# Mutating a minibinder against a DUF4440 domain-containing protein

The target is a DUF4440 domain-containing protein from Actinomycetes.

Target sequence: MNDRVLSVVSGSGLTVMVREPPGNRLIDMGGEHDDPVQAAITGEMRLLEWEVRSSAVLLGELLDPEFTEIGASGRLWDRHSLINALTQESDAPPYRITVSEMKGRLLAPGIVHLTYVSDENGRRARRSSIWRRSEQGWRLYFHQGTLLPPQEPMPADLG

Starting binder sequence: MSALDEYERELRRRIDDFAEDVGGLSDDEAAARERLGRRLADAGDDEEARRDVLYEAAGFMRSLIT

Structure prediction before any mutation:
Amino acid sequence: MNDRVLSVVSGSGLTVMVREPPGNRLIDMGGEHDDPVQAAITGEMRLLEWEVRSSAVLLGELLDPEFTEIGASGRLWDRHSLINALTQESDAPPYRITVSEMKGRLLAPGIVHLTYVSDENGRRARRSSIWRRSEQGWRLYFHQGTLLPPQEPMPADLG
Amino acid sequence: MSALDEYERELRRRIDDFAEDVGGLSDDEAAARERLGRRLADAGDDEEARRDVLYEAAGFMRSLIT
Repeated sequence: MNDRVLSVVSGSGLTVMVREPPGNRLIDMGGEHDDPVQAAITGEMRLLEWEVRSSAVLLGELLDPEFTEIGASGRLWDRHSLINALTQESDAPPYRITVSEMKGRLLAPGIVHLTYVSDENGRRARRSSIWRRSEQGWRLYFHQGTLLPPQEPMPADLG
Repeated sequence: MSALDEYERELRRRIDDFAEDVGGLSDDEAAARERLGRRLADAGDDEEARRDVLYEAAGFMRSLIT
């Protein structure tokens, strides 16, 4: 059994017995792939899941106590207001968010910067996230989206 | 009332509630909402066309948040 299968270079899944030198932070990594970047990517991808977005409890586990976000709309959110806004959405829309161009970088111990492109039914945005390690795991400290211009119309759009 | 009619009504309500909660939509957001409404009216009873517009409108709603 592997944790979430990821495209990052981090190690294999948790069912694999991976030993590092004694005193290693590997054992302490909640992400289970030993890789801070992969842990942050896993958390980011979880935040896109309907189950997580519709749950104040799960959102609260992934958002830093000091979390803030500037949405692609330009709106400023904090932990409380974002949880409120997200959990009031209707269930099960035929709506899907895809991610491309994911890149991560460890900027300092316990600090990971992610960038990627999101696509939500043709609305594309470049995203930047800062994940911060706490004693309880990796949490999203800051997120900002910048809306991209619309892509070329598809033929089905000529209606 | 069809399932699609019910979905449309609920989506309109959520966008209205959101706009009230945040003190209004921006001019660009209001224009985008208006355009979706016109496209929905243009679809008329064409259920597939209505579904396509409502699909896009759901994405618009999400874009207001994040």

Every complex described here is a computed model, and every binding outcome is a prediction drawn from such models, not a measurement.

## Mutant 1: F18->L/F60->V

The binder mutations F18->L/F60->V are predicted to be neutral against the reference, the best design so far, which remains the starting sequence. In helix 1, F18 lies against target R75 and W77, while the smaller leucine reaches only W77. In helix 3, valine preserves the contact of F60 with target R123. The binder shifts, giving up backbone hydrogen bonds to target A72 and R75, but its R62 gains a salt bridge to target E120. These changes may roughly cancel.

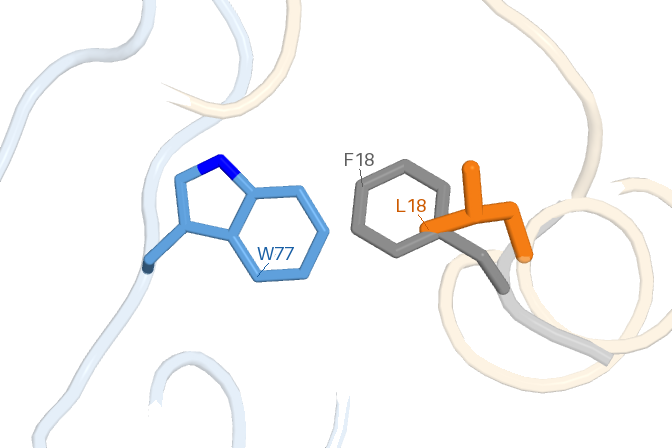
F18->L beside target W77, with the old binder laid onto the new pose; the old side chain is gray, the new one orange and the target blue. The close-ups each come from a single predicted structure, whose polar contacts are dashed; only those that persist from model to model count as bonds in the text.

## Mutant 2: R62->K

R62->K, in helix 3, leaves predicted binding about the same and is not kept. Arginine forms a salt bridge with target E89 and rests against Y95. Lysine loses the bridge, but hydrogen-bonds to target S54 and touches L86, E89, A92 and Y95. As the pose adjusts, binder D21 replaces E29 as the charged partner of target R75. The new contacts seem to compensate for the old.

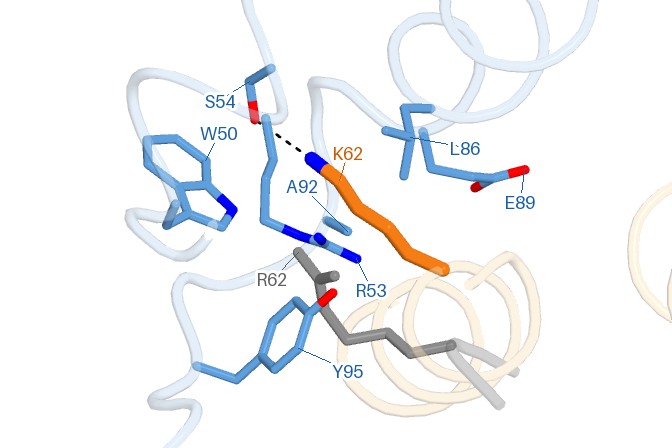
R62->K among target W50, R53, S54, L86, E89, A92 and Y95.

## Mutant 3: V22->R

V22->R is predicted to be strongly deleterious. In the reference, this helix 1 valine sits against target R75. The mutant yields no reliable model of the complex, so its contacts are unknown, but a long, positive side chain would plausibly crowd and repel the target's arginine.

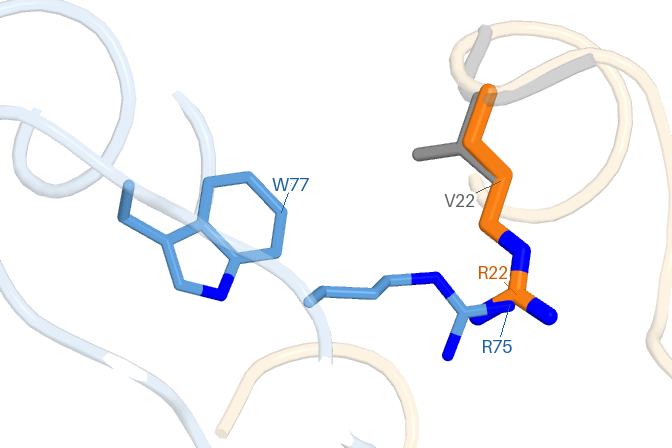
V22->R laid onto the reference pose, with target R75 and W77.

## Mutant 4: A32->R

A32->R, in helix 2, brings a large predicted gain and becomes the reference. Alanine has no consistent contact with the target, and arginine merely comes near target R123, a pairing of like charges that does not explain the result.

The benefit may be indirect, because helix 3 engages more fully: binder Y55 meets target P93, binder R62 adds a salt bridge to target E120, and binder S63 makes a backbone hydrogen bond to target R123. A mutation's effects are worth tracing beyond its own neighbors.

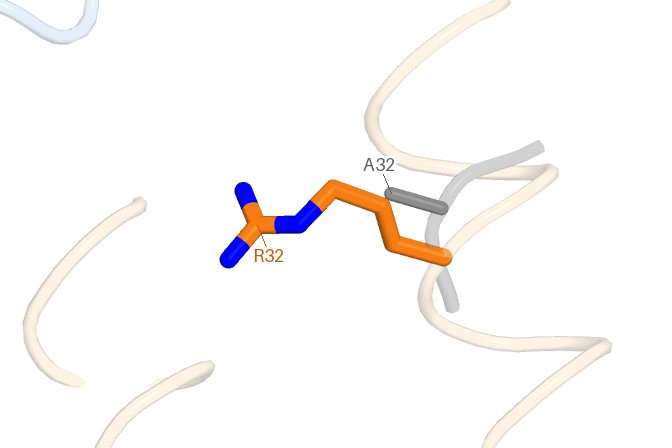
A32->R, with no target residue near enough to be drawn.

## Mutant 5: R62->Q

With R62->Q, the new reference becomes a much poorer predicted binder. Glutamine still lies against target Y95 but, being uncharged, cannot keep the salt bridges to target E89 and E120. A backbone hydrogen bond from binder I65 to target S73 also disappears. Binder R14 pairs with E89 instead, which is apparently not enough in this sequence context.

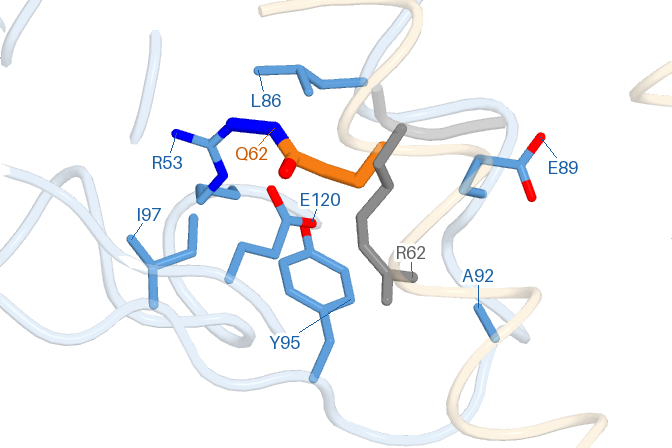
R62->Q among target R53, L86, E89, A92, Y95, I97 and E120.

## Mutant 6: G59->K/L64->D

G59->K/L64->D, both in helix 3, is predicted to destabilize the complex severely. Binder G59 only grazes target E120, while L64 makes backbone hydrogen bonds to target S73 and R75. The mutant cannot be placed with confidence. Lysine may lack room where glycine fits, or aspartate may be costly to shield from water; the pair does not separate these possibilities.

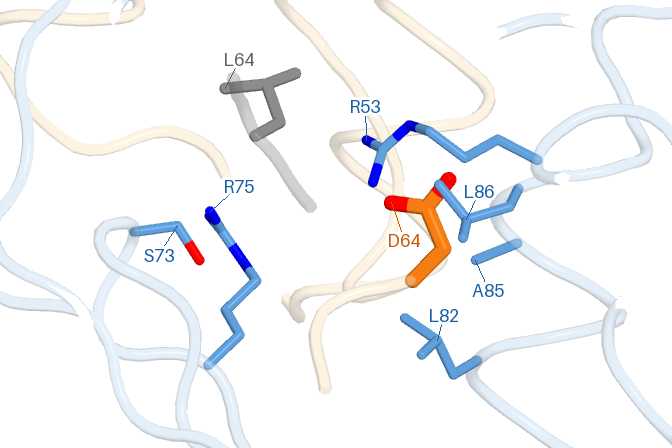
L64->D laid onto the reference pose, with target R53, S73, R75, L82, A85 and L86.

## Mutant 7: D28->L

A large predicted loss follows from D28->L in helix 2. Neither aspartate nor leucine holds a steady contact with the target, so local contacts offer no explanation. Farther away, binder R62 loses its salt bridge to target E89, which hints at an indirect effect of removing the negative charge.

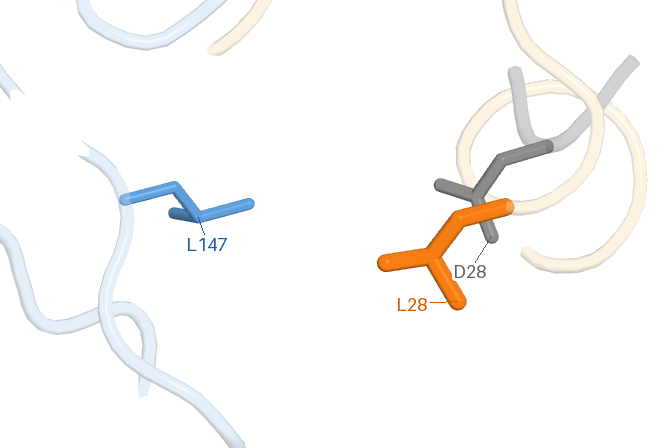
D28->L with target L147.

## Mutant 8: F18->L/E29->W

F18->L/E29->W is a far poorer predicted binder, with no dependable pose. In the reference, binder F18 covers target R75 and W77, and E29 in helix 2 forms a salt bridge with the same R75. Tryptophan adds bulk and removes that complementary charge. Leucine at 18 is tolerated in mutant 1, which casts suspicion on the tryptophan, although the backgrounds differ.

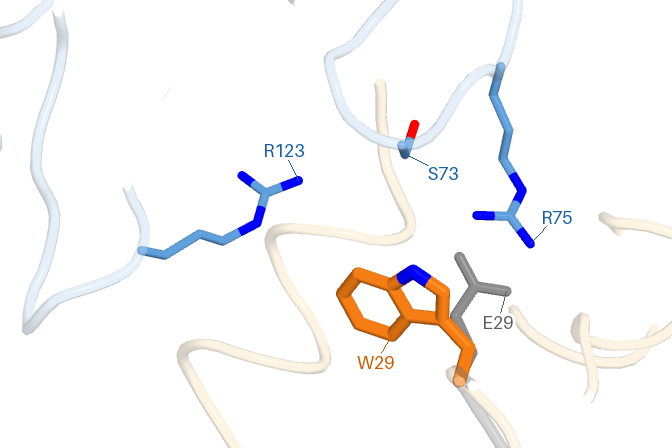
E29->W laid onto the reference pose, with target S73, R75 and R123.

## Mutant 9: E29->Y/S63->W

E29->Y/S63->W is predicted to be highly deleterious, and its placement on the target is uncertain. Tyrosine cannot reproduce the salt bridge from binder E29 to target R75. In helix 3, the small S63 nestles against target R123 and makes a backbone hydrogen bond to it, a close approach that tryptophan could obstruct. Either mutation, or both, may be responsible.

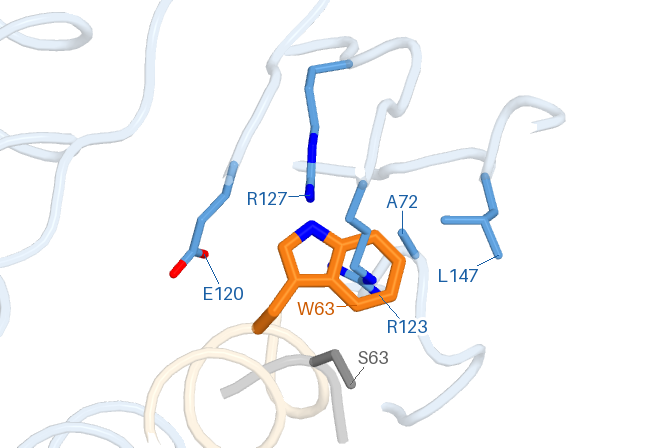
S63->W laid onto the reference pose, with target A72, E120, R123, R127 and L147.

## Mutant 10: A58->K/L64->V

The helix 3 pair A58->K/L64->V produces a large predicted loss and no trustworthy complex. In the reference, A58 just brushes target E89, and L64 has backbone hydrogen bonds to target S73 and R75. A nearby glutamate does not guarantee that a lysine will fit. Valine, branched close to the backbone, also suits a helix less well than leucine and might disturb those bonds.

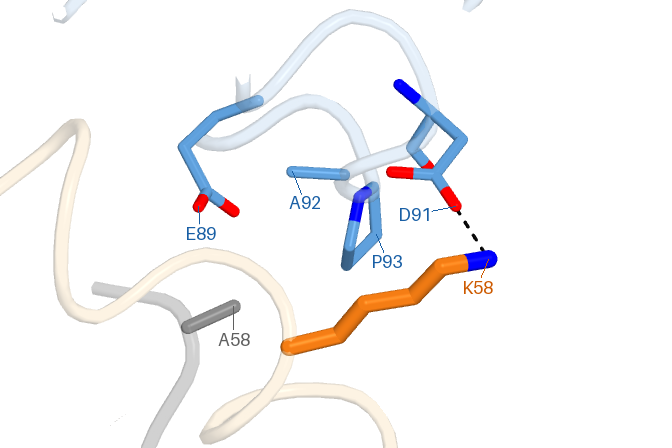
A58->K with target E89, D91, A92 and P93.

## Mutant 11: E29->R

E29->R is predicted to destabilize the complex greatly. It reverses the charge of the binder residue that pairs with target R75, and no convincing pose remains. Attraction probably turns into repulsion. This single mutation supports what the tryptophan and tyrosine mutants could only suggest: position 29 appears to favor an acid.

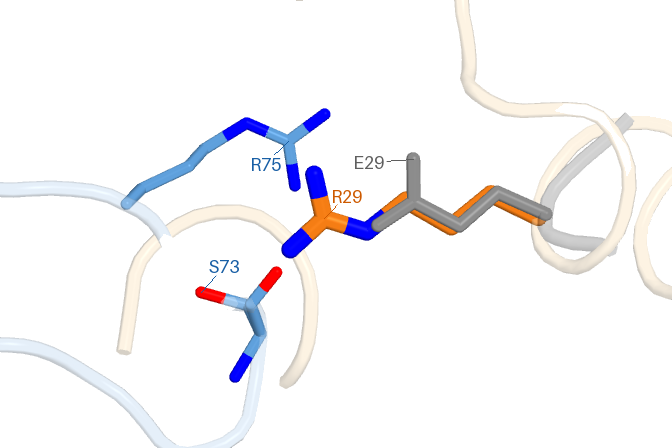
E29->R laid onto the reference pose, with target S73 and R75.

## Mutant 12: E29->D/R62->Q

E29->D/R62->Q is predicted to be beneficial, and both mutations join A32->R in the reference. Aspartate keeps the negative charge on a shorter side chain, and the salt bridge moves from target R75 to R123. Glutamine gives up the bridges to target E89 and E120, but stays against target Y95 and hydrogen-bonds to it and to the backbone of target L86.

The binder repositions, so that its R14 pairs with target E89, its D21 meets target R75, and its F18 trades target W77 for S73. Since R62->Q alone is a large predicted loss, E29->D makes the difference in that background, perhaps by allowing a pose in which glutamine finds hydrogen-bond partners.

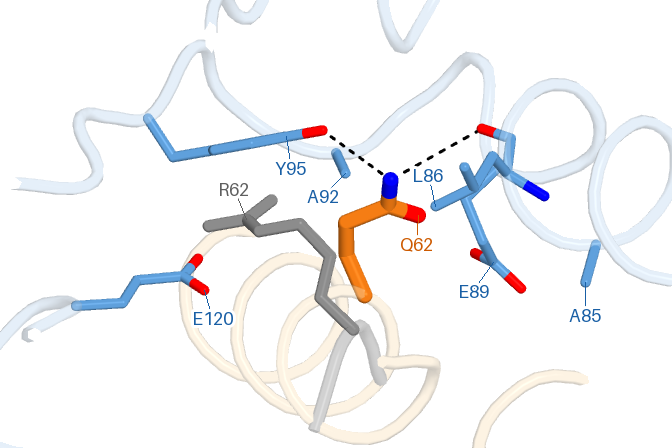
R62->Q among target A85, L86, E89, A92, Y95 and E120.

## Mutant 13: F18->Y

F18->Y makes a much poorer predicted binder than the updated reference. Both rings lie against target S73 and R75, and the contact that disappears is elsewhere, between binder T66 and target E69. The added hydroxyl may be awkward to accommodate, but the contacts do not account for so large an effect.

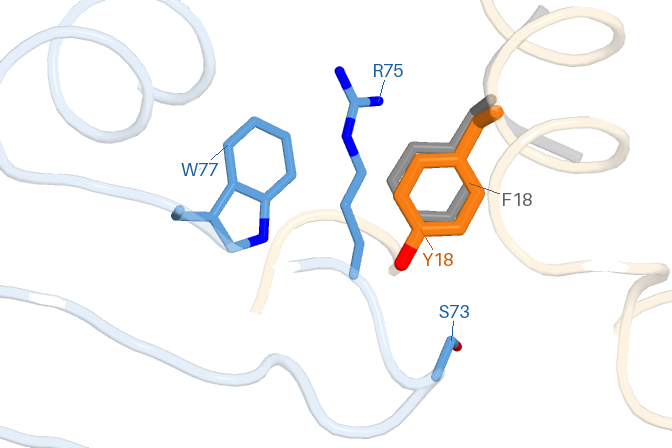
F18->Y with target S73, R75 and W77.

## Mutant 14: T66->E

T66->E, at the binder's C-terminus, is a predicted loss. Threonine hydrogen-bonds to target R53 and touches E69. Glutamate forms a salt bridge with R53, reaches target L82 and retains the backbone hydrogen bonds to target A72 and R127. However, it also brings negative charge close to E69, and that repulsion may outweigh the new attraction.

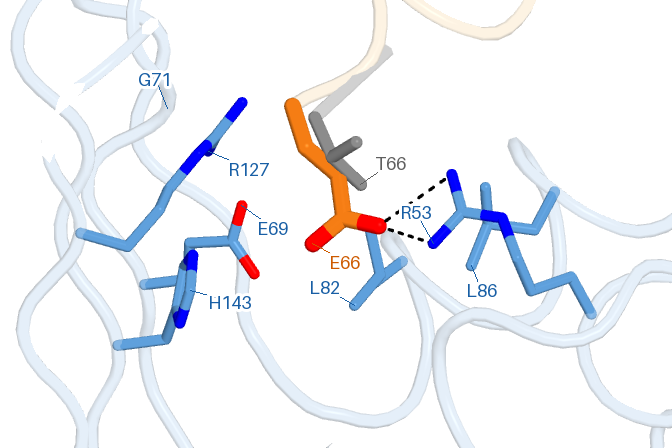
T66->E among target R53, E69, G71, L82, L86, R127 and H143.

## Mutant 15: F18->D/R32->Q

F18->D/R32->Q is predicted to be strongly deleterious. In the reference, binder F18 rests on target S73 and R75, and R32 now hydrogen-bonds to the backbone of target N121. Neither replacement maintains a contact. The pose shifts, bringing binder L4 and Y7 onto target P93 while binder D21 and V22 lose their packing against R75. The loss probably reflects this loosened hold, though it cannot be assigned to one mutation.

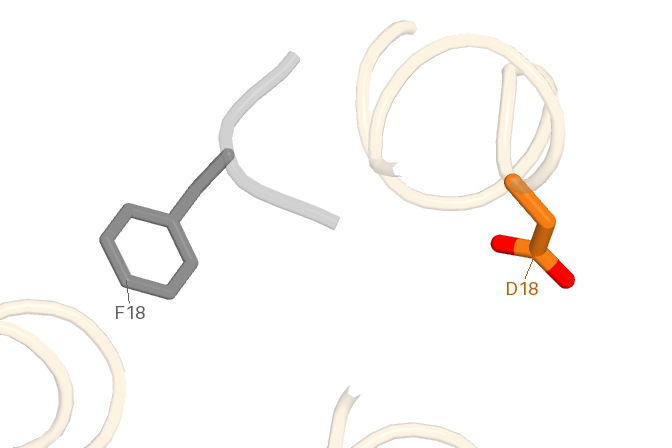
F18->D, with the old binder laid onto the new pose and no target residue near enough to be drawn.

## Mutant 16: D21->Y/I65->W

Predicted binding falls sharply with D21->Y/I65->W, and the complex has no well-defined arrangement. Binder D21, in helix 1, forms a salt bridge with target R75 that tyrosine cannot supply. Binder I65, at the end of helix 3, fits against the hydrophobic patch of target W77, A85 and L86, where tryptophan may be too large. Lost charge and added bulk could each contribute.

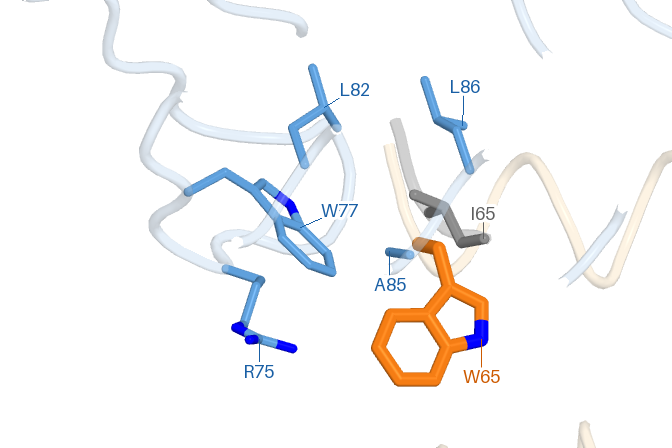
I65->W among target R75, W77, L82, A85 and L86.

## Mutant 17: Y7->F

Y7->F, in helix 1, is predicted to be neutral, so the reference keeps its tyrosine. Either ring leans on target D91, suggesting that the hydroxyl contributes little. Binder Y55 picks up contacts with target D91 and A92, without an evident benefit.

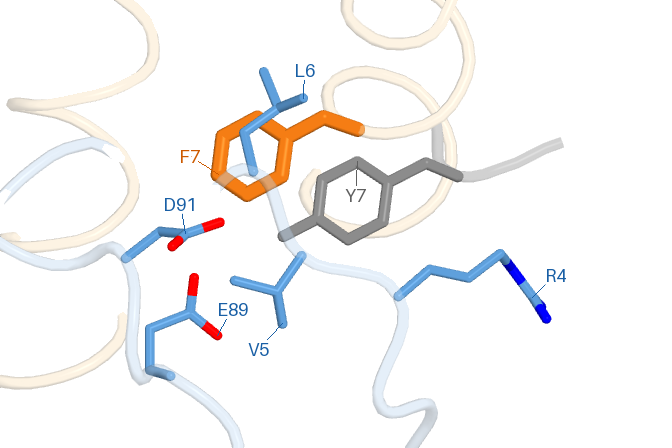
Y7->F with target R4, V5, L6, E89 and D91.

## Mutant 18: R32->D/Q62->Y

R32->D/Q62->Y is predicted to destabilize the complex severely, leaving no credible pose. Aspartate cannot donate a hydrogen bond to the backbone of target N121 as arginine can. At binder position 62, a rigid aromatic ring may be unable to copy glutamine's hydrogen bonds to target L86 and Y95. The share of each mutation is unresolved.

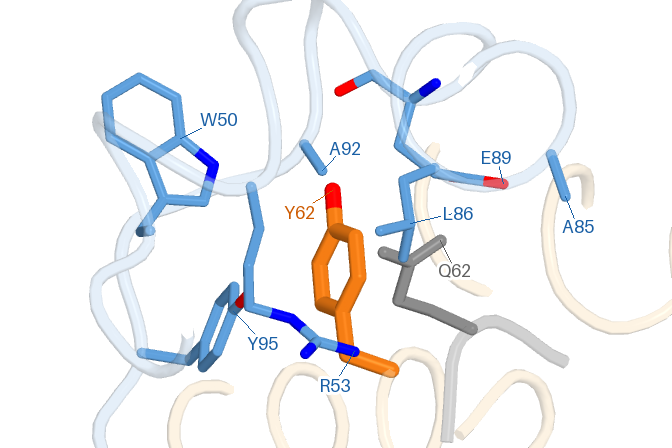
Q62->Y among target W50, R53, A85, L86, E89, A92 and Y95.

## Mutant 19: V22->R

V22->R, now made in the current reference, gives a large predicted loss. Valine touches target S73 and R75, whereas arginine keeps only R75 and sets its own positive charge beside it. Binder D21 also stops packing against R75, and binder R32 exchanges its hydrogen bond to target N121 for a salt bridge to E120. The model supports the repulsion proposed for mutant 3.

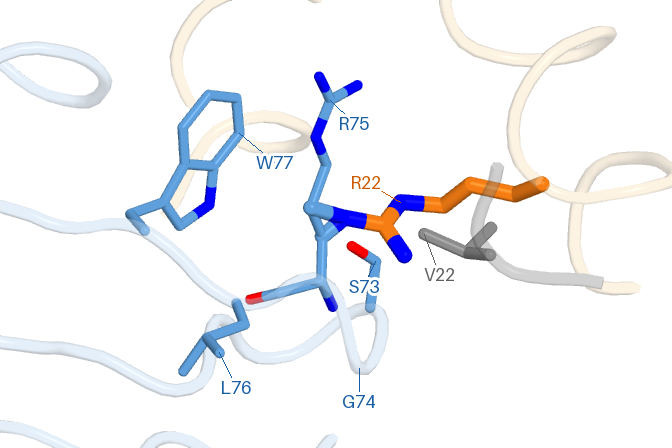
V22->R with target S73, G74, R75, L76 and W77.

## The final design

The best design overall is mutant 12, which carries E29->D/A32->R/R62->Q. It is a far better predicted binder than the starting sequence, and its interface is modeled with confidence.

Final binder sequence: MSALDEYERELRRRIDDFAEDVGGLSDDDAARRERLGRRLADAGDDEEARRDVLYEAAGFMQSLIT

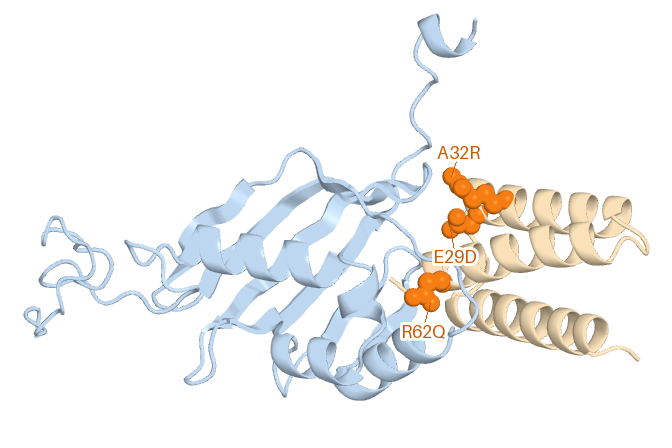
The final complex, with the target pale blue, the binder pale orange and the side chains changed by E29->D/A32->R/R62->Q as orange spheres.

## What this target wants from a binder

Around target S73 and R75, the predictions favor nonpolar packing with an acid alongside, supplied in helix 1 by F18, V22 and D21. Earlier in that helix, binder R14 pairs with target E89, and position 7 accepts either tyrosine or phenylalanine.

In helix 2, they favor aspartate over leucine at 28, an acid at 29 to meet a target arginine, and arginine at 32, which in the final model reaches the backbone of target N121.

In helix 3, the preference at 62 depends on context: arginine or lysine serves alongside E29, while glutamine is favored only with D29. Binder I65 covers the target's hydrophobic patch, and S63, I65 and T66 provide backbone hydrogen bonds. An uncharged polar side chain suits position 66, between target R53 and E69.

The predictions argue against positive charge at binder positions 22 and 29, tyrosine at 18 and glutamate at 66. Lysine at 58 or 59, tryptophan at 63 or 65, and aspartate or valine at 64 also look risky, though that evidence comes only from paired mutations.